An aspartate on one of the target's strands stands out at this site, a negative charge set among methionines and leucines. The target is a DUF2187 domain-containing protein from Lactobacillaceae, possibly just one domain of it, and the binder is a nanobody numbered sequentially along its chain. All structures and binding effects here are model predictions, so experiments could show something different.

Target sequence: MSELIPQECDVVILKTGERVGLMDQLDETHFLPDYGVETPEQEEKTMAMMPISIDDIEKVVYRPKGTLK

Starting nanobody: QVQLQESGGGLVQAGGSLRLSCAASGRTSSLKAMGWFRQAPGKEREFVAAVIFSTGRTYYADSVKGRFTISRDNAKNTVFLQMNSLKPEDTAVYYCAGRGVEYYGGSWRVVDYWGKGTQVTVSS

The predicted pose of the binder on its target:
């Protein structure tokens, strides 16, 4: 049973298949995505600061350094 | 609303250095990135450098890589552009830019802010 709720600093897979980091959490359901730095296209998309919705996220695949809860 | 104010421009000989500063004031909590653009006479405004606040990641135009460094003072919403090994081709008006993400009209929106610009002149 996988029910991680996406949060700031998570790495997620979007429904588009893209792997992104969640840079900033704007509200309970909106985030700024980090597309990475390997290509100029990824840098441009990151710098565009276009918000994504939690509904655009397929799953959380990595949560950095656990704050134990 | 955010105001941006540049300082540090001036006249310098080729091979020299300058440090530009940009201070942000107002509703700065909405700012997510700051950076620099420049415009030479008769040319379109071009990107120089930027920093993303949440990650600290920096970006540079190819023409300035290895010579210019952008940095940020987190405590004061101020960014700096250290310009080394200056060339006559770097002569331009340098504009501070900020990119904010703000909620209004039922959605999150990208808003860009611009300073008034500061002149940098590199003599040969």
């Amino acid at each position: 049973m996988s029910e991680l709720i996406p949060q700031e600093c998570d790495v997620v897979i979007l429904k588009t298949g893209e792997r992104v980091g969640l840079m900033d959490q704007l509200d309970e359901t909106h985030f700024l995505p980090d597309y990475g730095v390997e290509t100029p296209e990824q840098e441009e998309k990151t710098m565009a600061m276009m918000p994504i919705s939690i509904d655009d996220i397929e799953k959380v695949v990595y949560r950095p350094k656990g704050t134990l809860k | 609303q955010v105001q941006l104010q540049e300082s540090g421009g001036g006249l310098v000989q080729a091979g020299g250095s300058l440090r530009l500063s940009c201070a942000a004031s107002g509703r700065t909590s909405s700012l997510k990135a700051m950076g620099w653009f420049r415009q030479a006479p008769g040319k379109e405004r071009e990107f120089v450098a930027a920093v993303i606040f949440s990650t600290g990641r920096t970006y540079y135009a190819d023409s300035v890589k290895g010579r210019f460094t952008i940095s940020r003072d987190n405590a004061k919403n101020t960014v700096f552009l250290q310009m080394n090994s200056l060339k006559p081709e770097d002569t331009a008006v340098y504009y501070c830019a900020g990119r904010g993400v703000e909620y209004y009209g039922g959605s999150w929106r990208v808003v860009d802010y611009w300073g008034k610009g500061t002149q940098v002149t590199v003599s040969s």

That aspartate, target D24, initially forms a salt bridge with binder K32 in CDR1 and a hydrogen bond with binder S54 in CDR2. The rest of CDR2 lies across target M23, D34, V37, E43, M47 and M49, while CDR3 reaches target L26, D27, H30, L32, M47, M49 and P51. Each candidate carries one substitution and is compared with the parent sequence, the best design up to that point.

The first candidate changes K to V at position 32, and the predicted effect is strongly negative. The lysine pairs with target D24 and rests against target L32 and M49, whereas with valine the model cannot place the binder reliably. A short, uncharged side chain cannot make that salt bridge, which may be the cause.

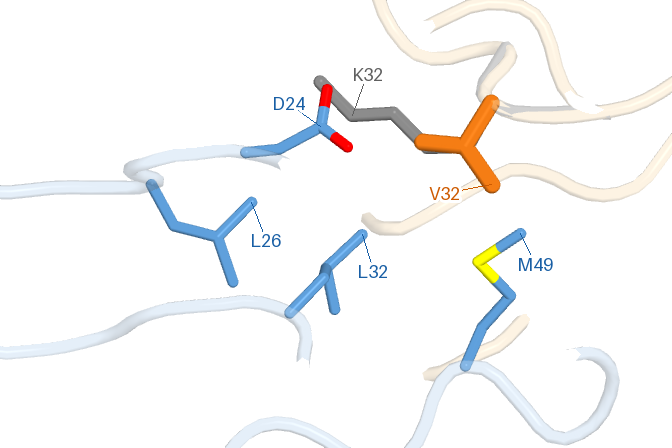
K to V at position 32, overlaid on the parent's pose near target D24, L26, L32 and M49, with the old side chain gray, the new one orange and target residues blue. The close-ups each come from a single predicted structure, whose polar contacts are dashed; the text counts only contacts that most of the models share.

With K to N at position 32, the predicted effect is also strongly negative, and the binding position is again uncertain. Asparagine can donate hydrogen bonds, but it has neither lysine's reach nor its charge. Polarity alone seems insufficient opposite target D24, and the lysine stays.

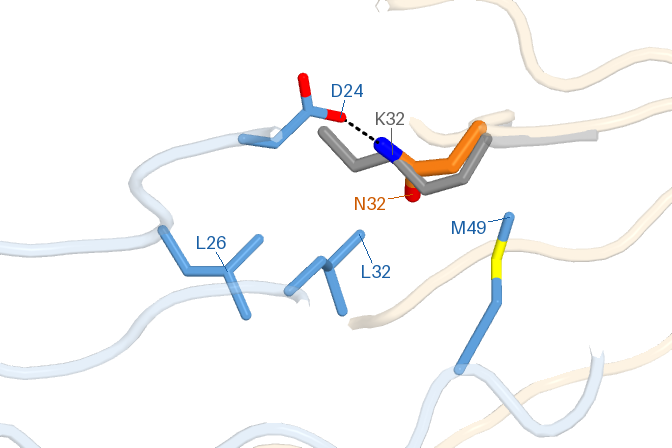
K to N at position 32, with target D24, L26, L32 and M49.

Substituting V to T at position 101, in CDR3, has a negative predicted effect. Both side chains lie against target L26 and L32, and the candidate even adds a contact between binder V110 and target M50. Threonine has much the same shape as valine but swaps a methyl for a hydroxyl, which probably suits these leucines less well.

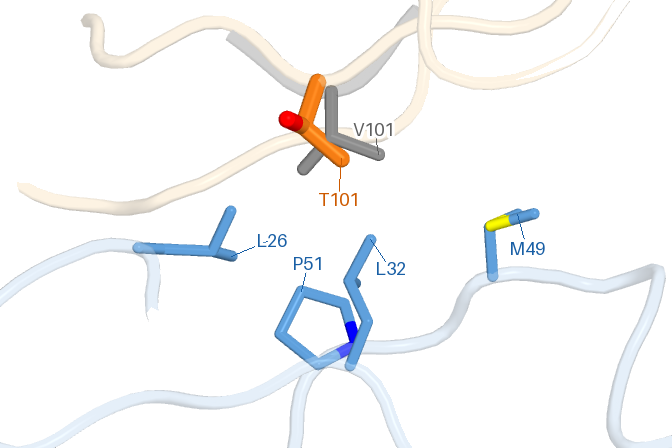
V to T at position 101, with target L26, L32, M49 and P51.

For V to I at position 111, the predicted effect is neutral. Neither side chain at this CDR3 position keeps a lasting contact with the target, so the extra carbon has no evident partner. The parent sequence keeps its valine.

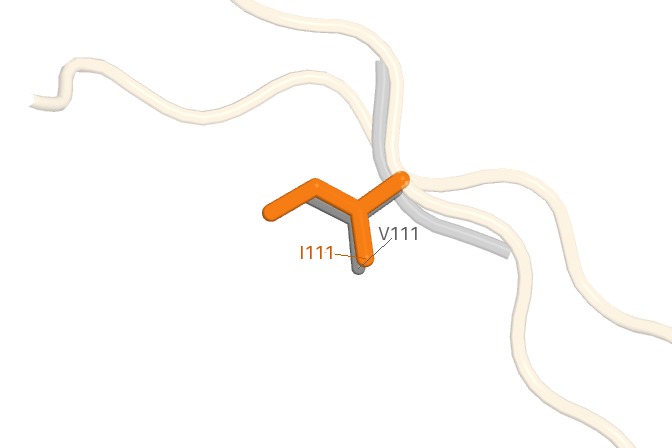
V to I at position 111, with no target residue near enough to show.

A to S at position 33, in CDR1, gives a positive predicted effect. The alanine only grazes target M47 and M49, and the serine only grazes M49. Elsewhere, binder framework residue F47 comes to rest against target M47, and binder R99 against target A48. Serine's own contact explains little, so the benefit may come from a small shift in how its neighbours sit. This candidate becomes the parent sequence.

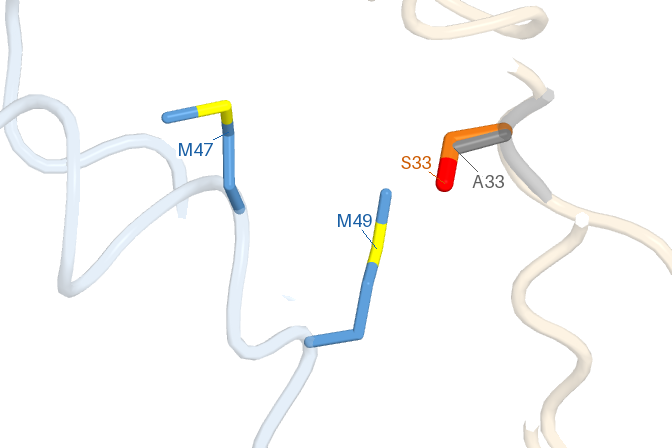
A to S at position 33, with target M47 and M49.

The predicted effect of S to L at position 54 is strongly negative. Serine hydrogen-bonds to target D24, and with leucine the model finds no dependable arrangement of the complex. Leucine removes the hydroxyl and brings a bulky hydrocarbon up to a carboxylate, either of which could be responsible.

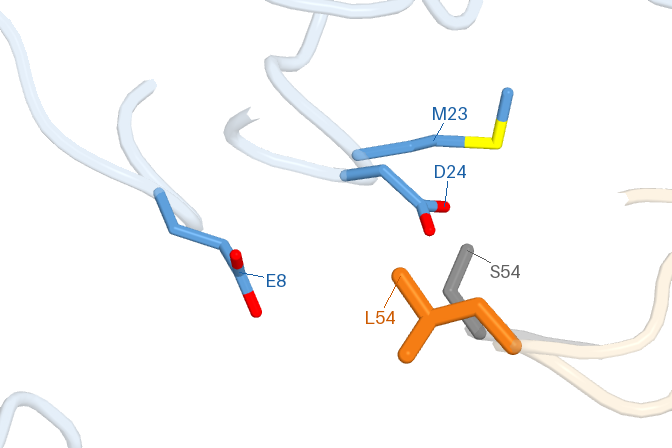
S to L at position 54, with target E8, M23 and D24.

Changing S to N at position 33 has a strongly negative predicted effect. Where serine just brushes target M49, asparagine presses against it and hydrogen-bonds to the backbone of target M47. Binder Y59 also gains target V37, but binder V110 loses target M49. The added contacts do not explain the outcome. Since alanine and serine both fare better, the position may have room only for a small residue, and serine is retained.

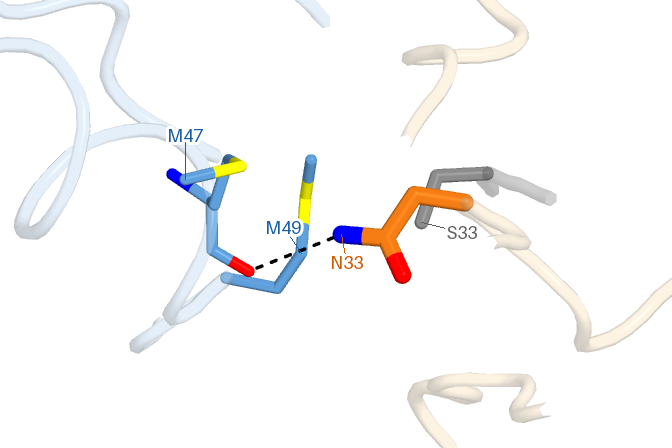
S to N at position 33, with target M47 and M49.

For Y to P at position 59, at the end of CDR2, the predicted effect is positive. Proline sits against the same helix residues as tyrosine, target E43 and M47. Around it, binder R57 gains a salt bridge to target E43 and binder S54 settles against target M23, while binder I52 loses target M23 and M49. Removing the large aromatic ring plausibly gives the arginine access to the glutamate, and proline may also stiffen the backbone. The substitution joins S33 in the parent sequence.

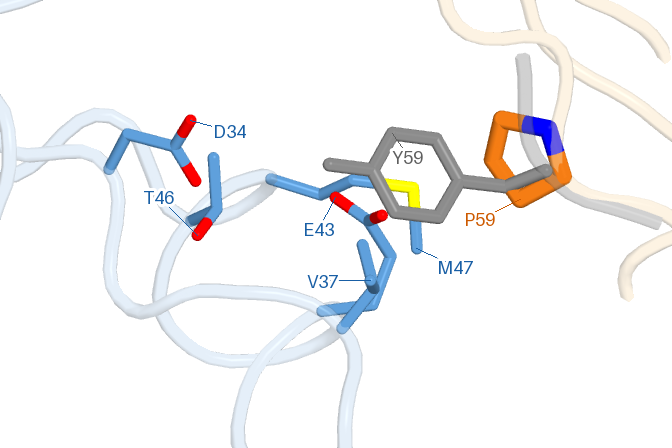
Y to P at position 59, with target D34, V37, E43, T46 and M47.

The next candidate changes T to I at position 55, with a positive predicted effect. Both residues lie on target M23, but isoleucine offers a larger, fully nonpolar surface, a likely better match for methionine. Binder I52 also regains target M23, and binder S54 adds a hydrogen bond to that residue's backbone. With CDR2 gathered more closely around this methionine, the candidate takes over as the parent sequence.

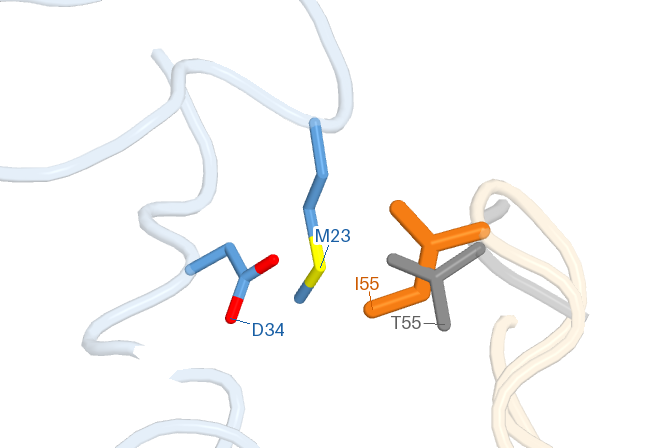
T to I at position 55, with target M23 and D34.

R to K at position 57 has a negative predicted effect. Arginine forms salt bridges with both target D34 and E43, and lies against target V37 and E43. Lysine keeps D34 and V37 but loses E43 altogether. The charge is the same, so the difference probably lies in arginine's longer reach and broad guanidinium group, which can serve carboxylates on either side.

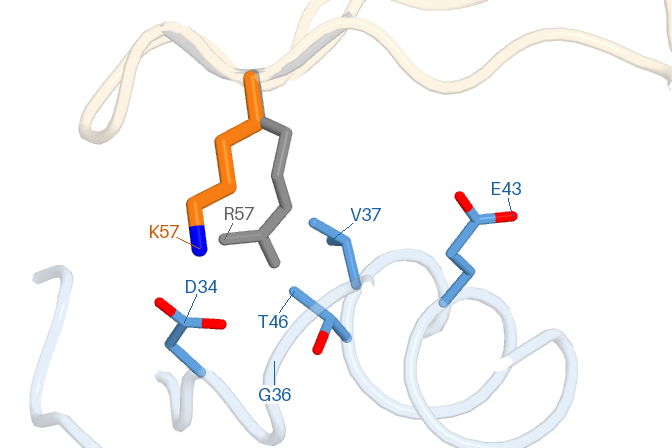
R to K at position 57, with target D34, G36, V37, E43 and T46.

With K to L at position 32, the predicted effect is strongly negative. The leucine preserves lysine's nonpolar contacts with target L32 and M49 but no longer engages target D24. Binder S54 also loses its bond to the target M23 backbone, binder V101 leaves target L32, and binder V110 leaves target M49. The salt bridge thus appears to help hold the neighbouring loops in place.

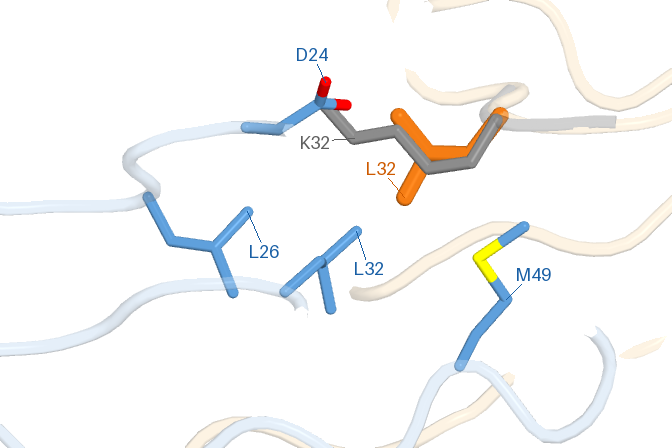
K to L at position 32, with target D24, L26, L32 and M49.

A strongly negative predicted effect also follows from K to T at position 32. In place of lysine's contacts with target D24, L32 and M49, the model gives no trustworthy binding geometry. Threonine is short and neutral, and its hydroxyl seems no replacement for a charged amine at the end of a long chain.

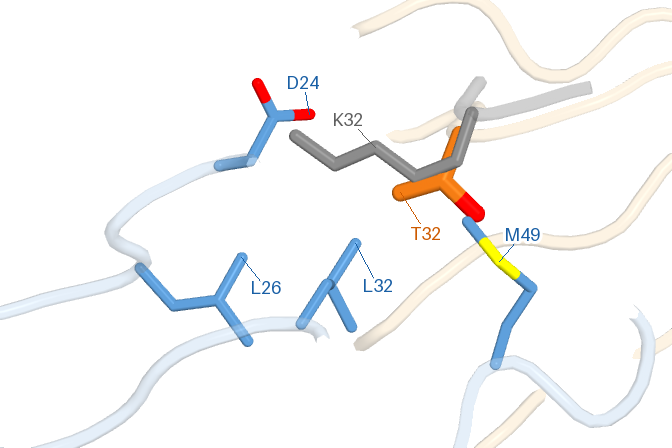
K to T at position 32, with target D24, L26, L32 and M49.

For I to K at position 55, the predicted effect is strongly negative. Lysine still touches target M23 and adds a salt bridge to target D34, while binder I52 picks up target M49. However, binder R57 loses its salt bridge to target E43. The new charge may compete with the arginine, which already pairs with D34, and lysine probably covers the methionine less well. A new salt bridge can come at the expense of an existing one.

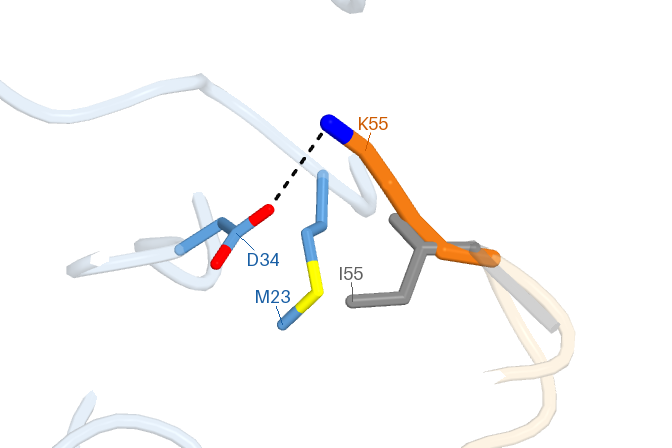
I to K at position 55, with target M23 and D34.

I to L at position 55 leaves predicted binding about unchanged. Leucine keeps the contact with target M23 and also touches target D34. Alongside the threonine and lysine results, this suggests that nonpolar bulk matters here more than exact branching. Isoleucine remains in the parent sequence.

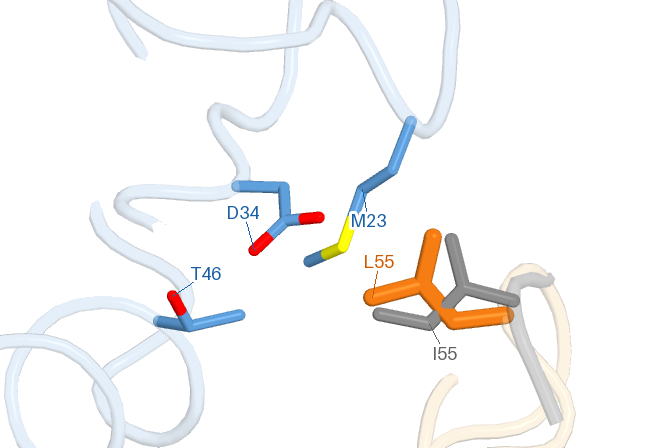
I to L at position 55, with target M23, D34 and T46.

Substituting S to D at position 54 gives a negative predicted effect. Serine hydrogen-bonds to target D24 and to the backbone of target M23. Aspartate still touches both residues but makes neither bond, and it places a negative charge near target E8 and D24, where repulsion is likely. As leucine also fares poorly, a small hydrogen-bond donor looks the best fit.

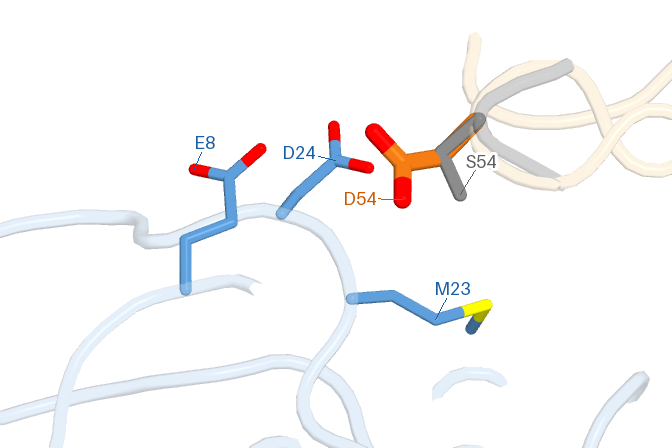
S to D at position 54, with target E8, M23 and D24.

The predicted effect of R to Q at position 57 is strongly negative. Glutamine keeps the contact with target V37 but loses the salt bridges to target D34 and E43. The pattern at this position is graded: arginine pairs with both acids, lysine with D34 alone, and glutamine with neither. The outcomes follow that order, suggesting that each pairing contributes.

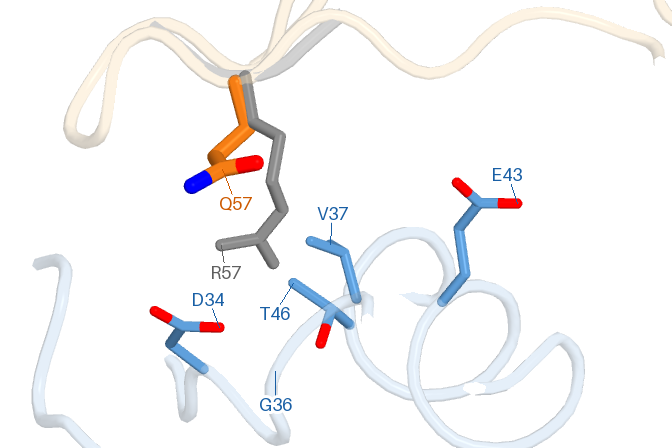
R to Q at position 57, with target D34, G36, V37, E43 and T46.

A to T at position 50, in CDR2, has essentially no predicted effect. Alanine only skims target M47, and threonine makes fuller contact with it. Meanwhile binder I52 moves from target M47 to M49, so the contacts seem to be redistributed with no net gain. The alanine stays.

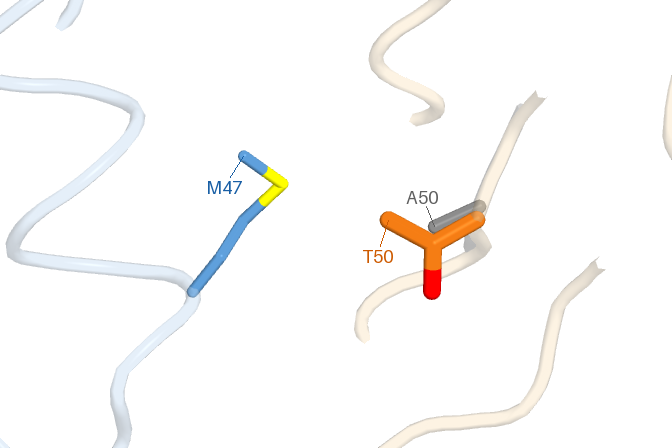
A to T at position 50, with target M47.

With I to V at position 52, the predicted effect is negative. Valine keeps isoleucine's contacts with target M23 and M47 and adds target M49. Yet binder F47 loses target M47, and binder R57 loses its salt bridge to target E43. The smaller side chain may fill the space between the methionines less well, letting the binder shift against the helix.

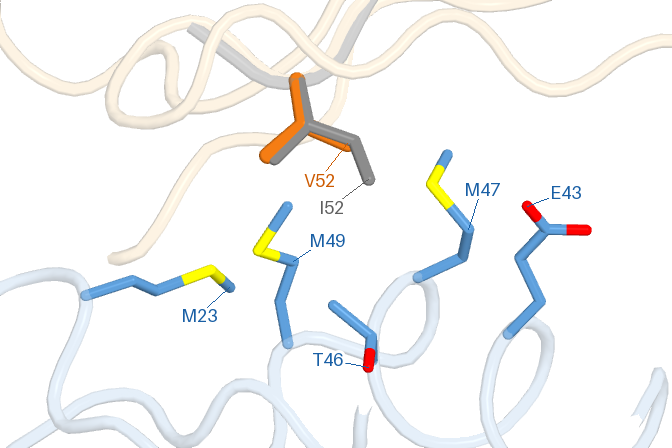
I to V at position 52, with target M23, E43, T46, M47 and M49.

K to Q at position 32 has a strongly negative predicted effect. Glutamine reaches target L32 and M49 as lysine does, but loses target D24. Binder S54 also gives up its bond to the target M23 backbone, and binder V110 its contact with target M49. Every replacement tried here is uncharged, whether short or long, polar or nonpolar, which points to the positive charge as the missing feature.

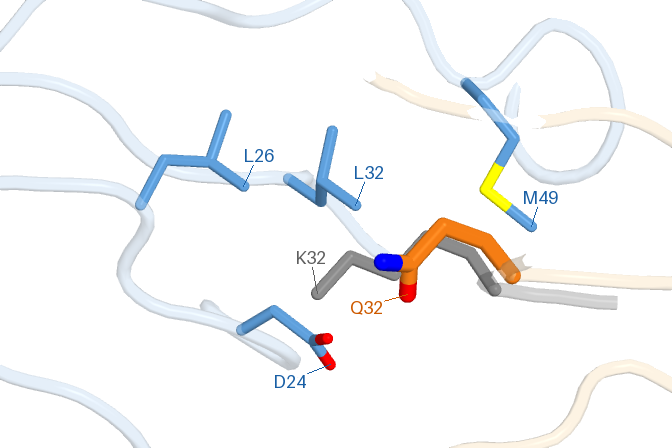
K to Q at position 32, with target D24, L26, L32 and M49.

The best design overall carries A to S at position 33, T to I at position 55 and Y to P at position 59. Its predicted binding is much better than that of the starting nanobody, and its interface is modelled with confidence.

Final nanobody: QVQLQESGGGLVQAGGSLRLSCAASGRTSSLKSMGWFRQAPGKEREFVAAVIFSIGRTPYADSVKGRFTISRDNAKNTVFLQMNSLKPEDTAVYYCAGRGVEYYGGSWRVVDYWGKGTQVTVSS

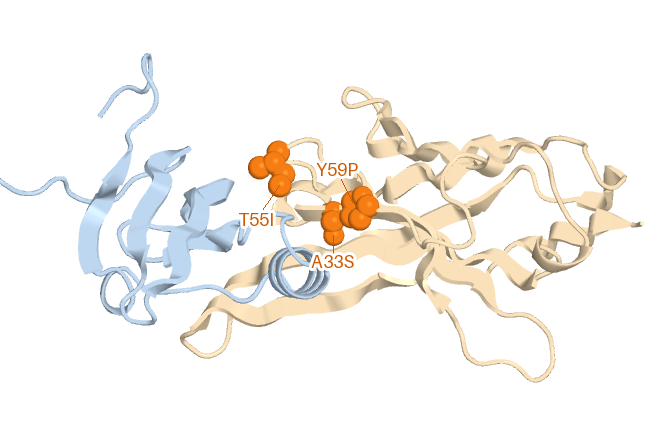
The whole final complex, with the target pale blue, the binder pale orange and the side chains that differ from the start as orange spheres.

On this target, the predictions favor precisely placed partners for the acidic residues, with nonpolar side chains covering the methionines and leucines between them. Target D24 calls for a lysine at binder position 32 and a small hydrogen-bond donor, serine, at 54. Target D34 and E43 are best served by arginine at 57, with proline preferred over tyrosine at nearby 59. Target M23 suits isoleucine or leucine at 55 and isoleucine at 52, which also meets target M47. Valine at 101 suits target L26 and L32, and position 33 does best with serine.

The modelled interface also includes binder W108 against target L26, D27, H30 and P51, binder R99 bonded to the target M47 backbone, binder V110 on target M49 and binder F47 on target M47. These positions are not varied, so their preferences are untested.

The predictions argue against removing the positive charge at binder position 32 or 57, placing an acid or a bulky hydrophobe at 54, adding a positive charge at 55, enlarging 33, shrinking 52 or making 101 polar. In these models, an added contact is of little use when it disturbs the pairings already made with target D24, D34 and E43.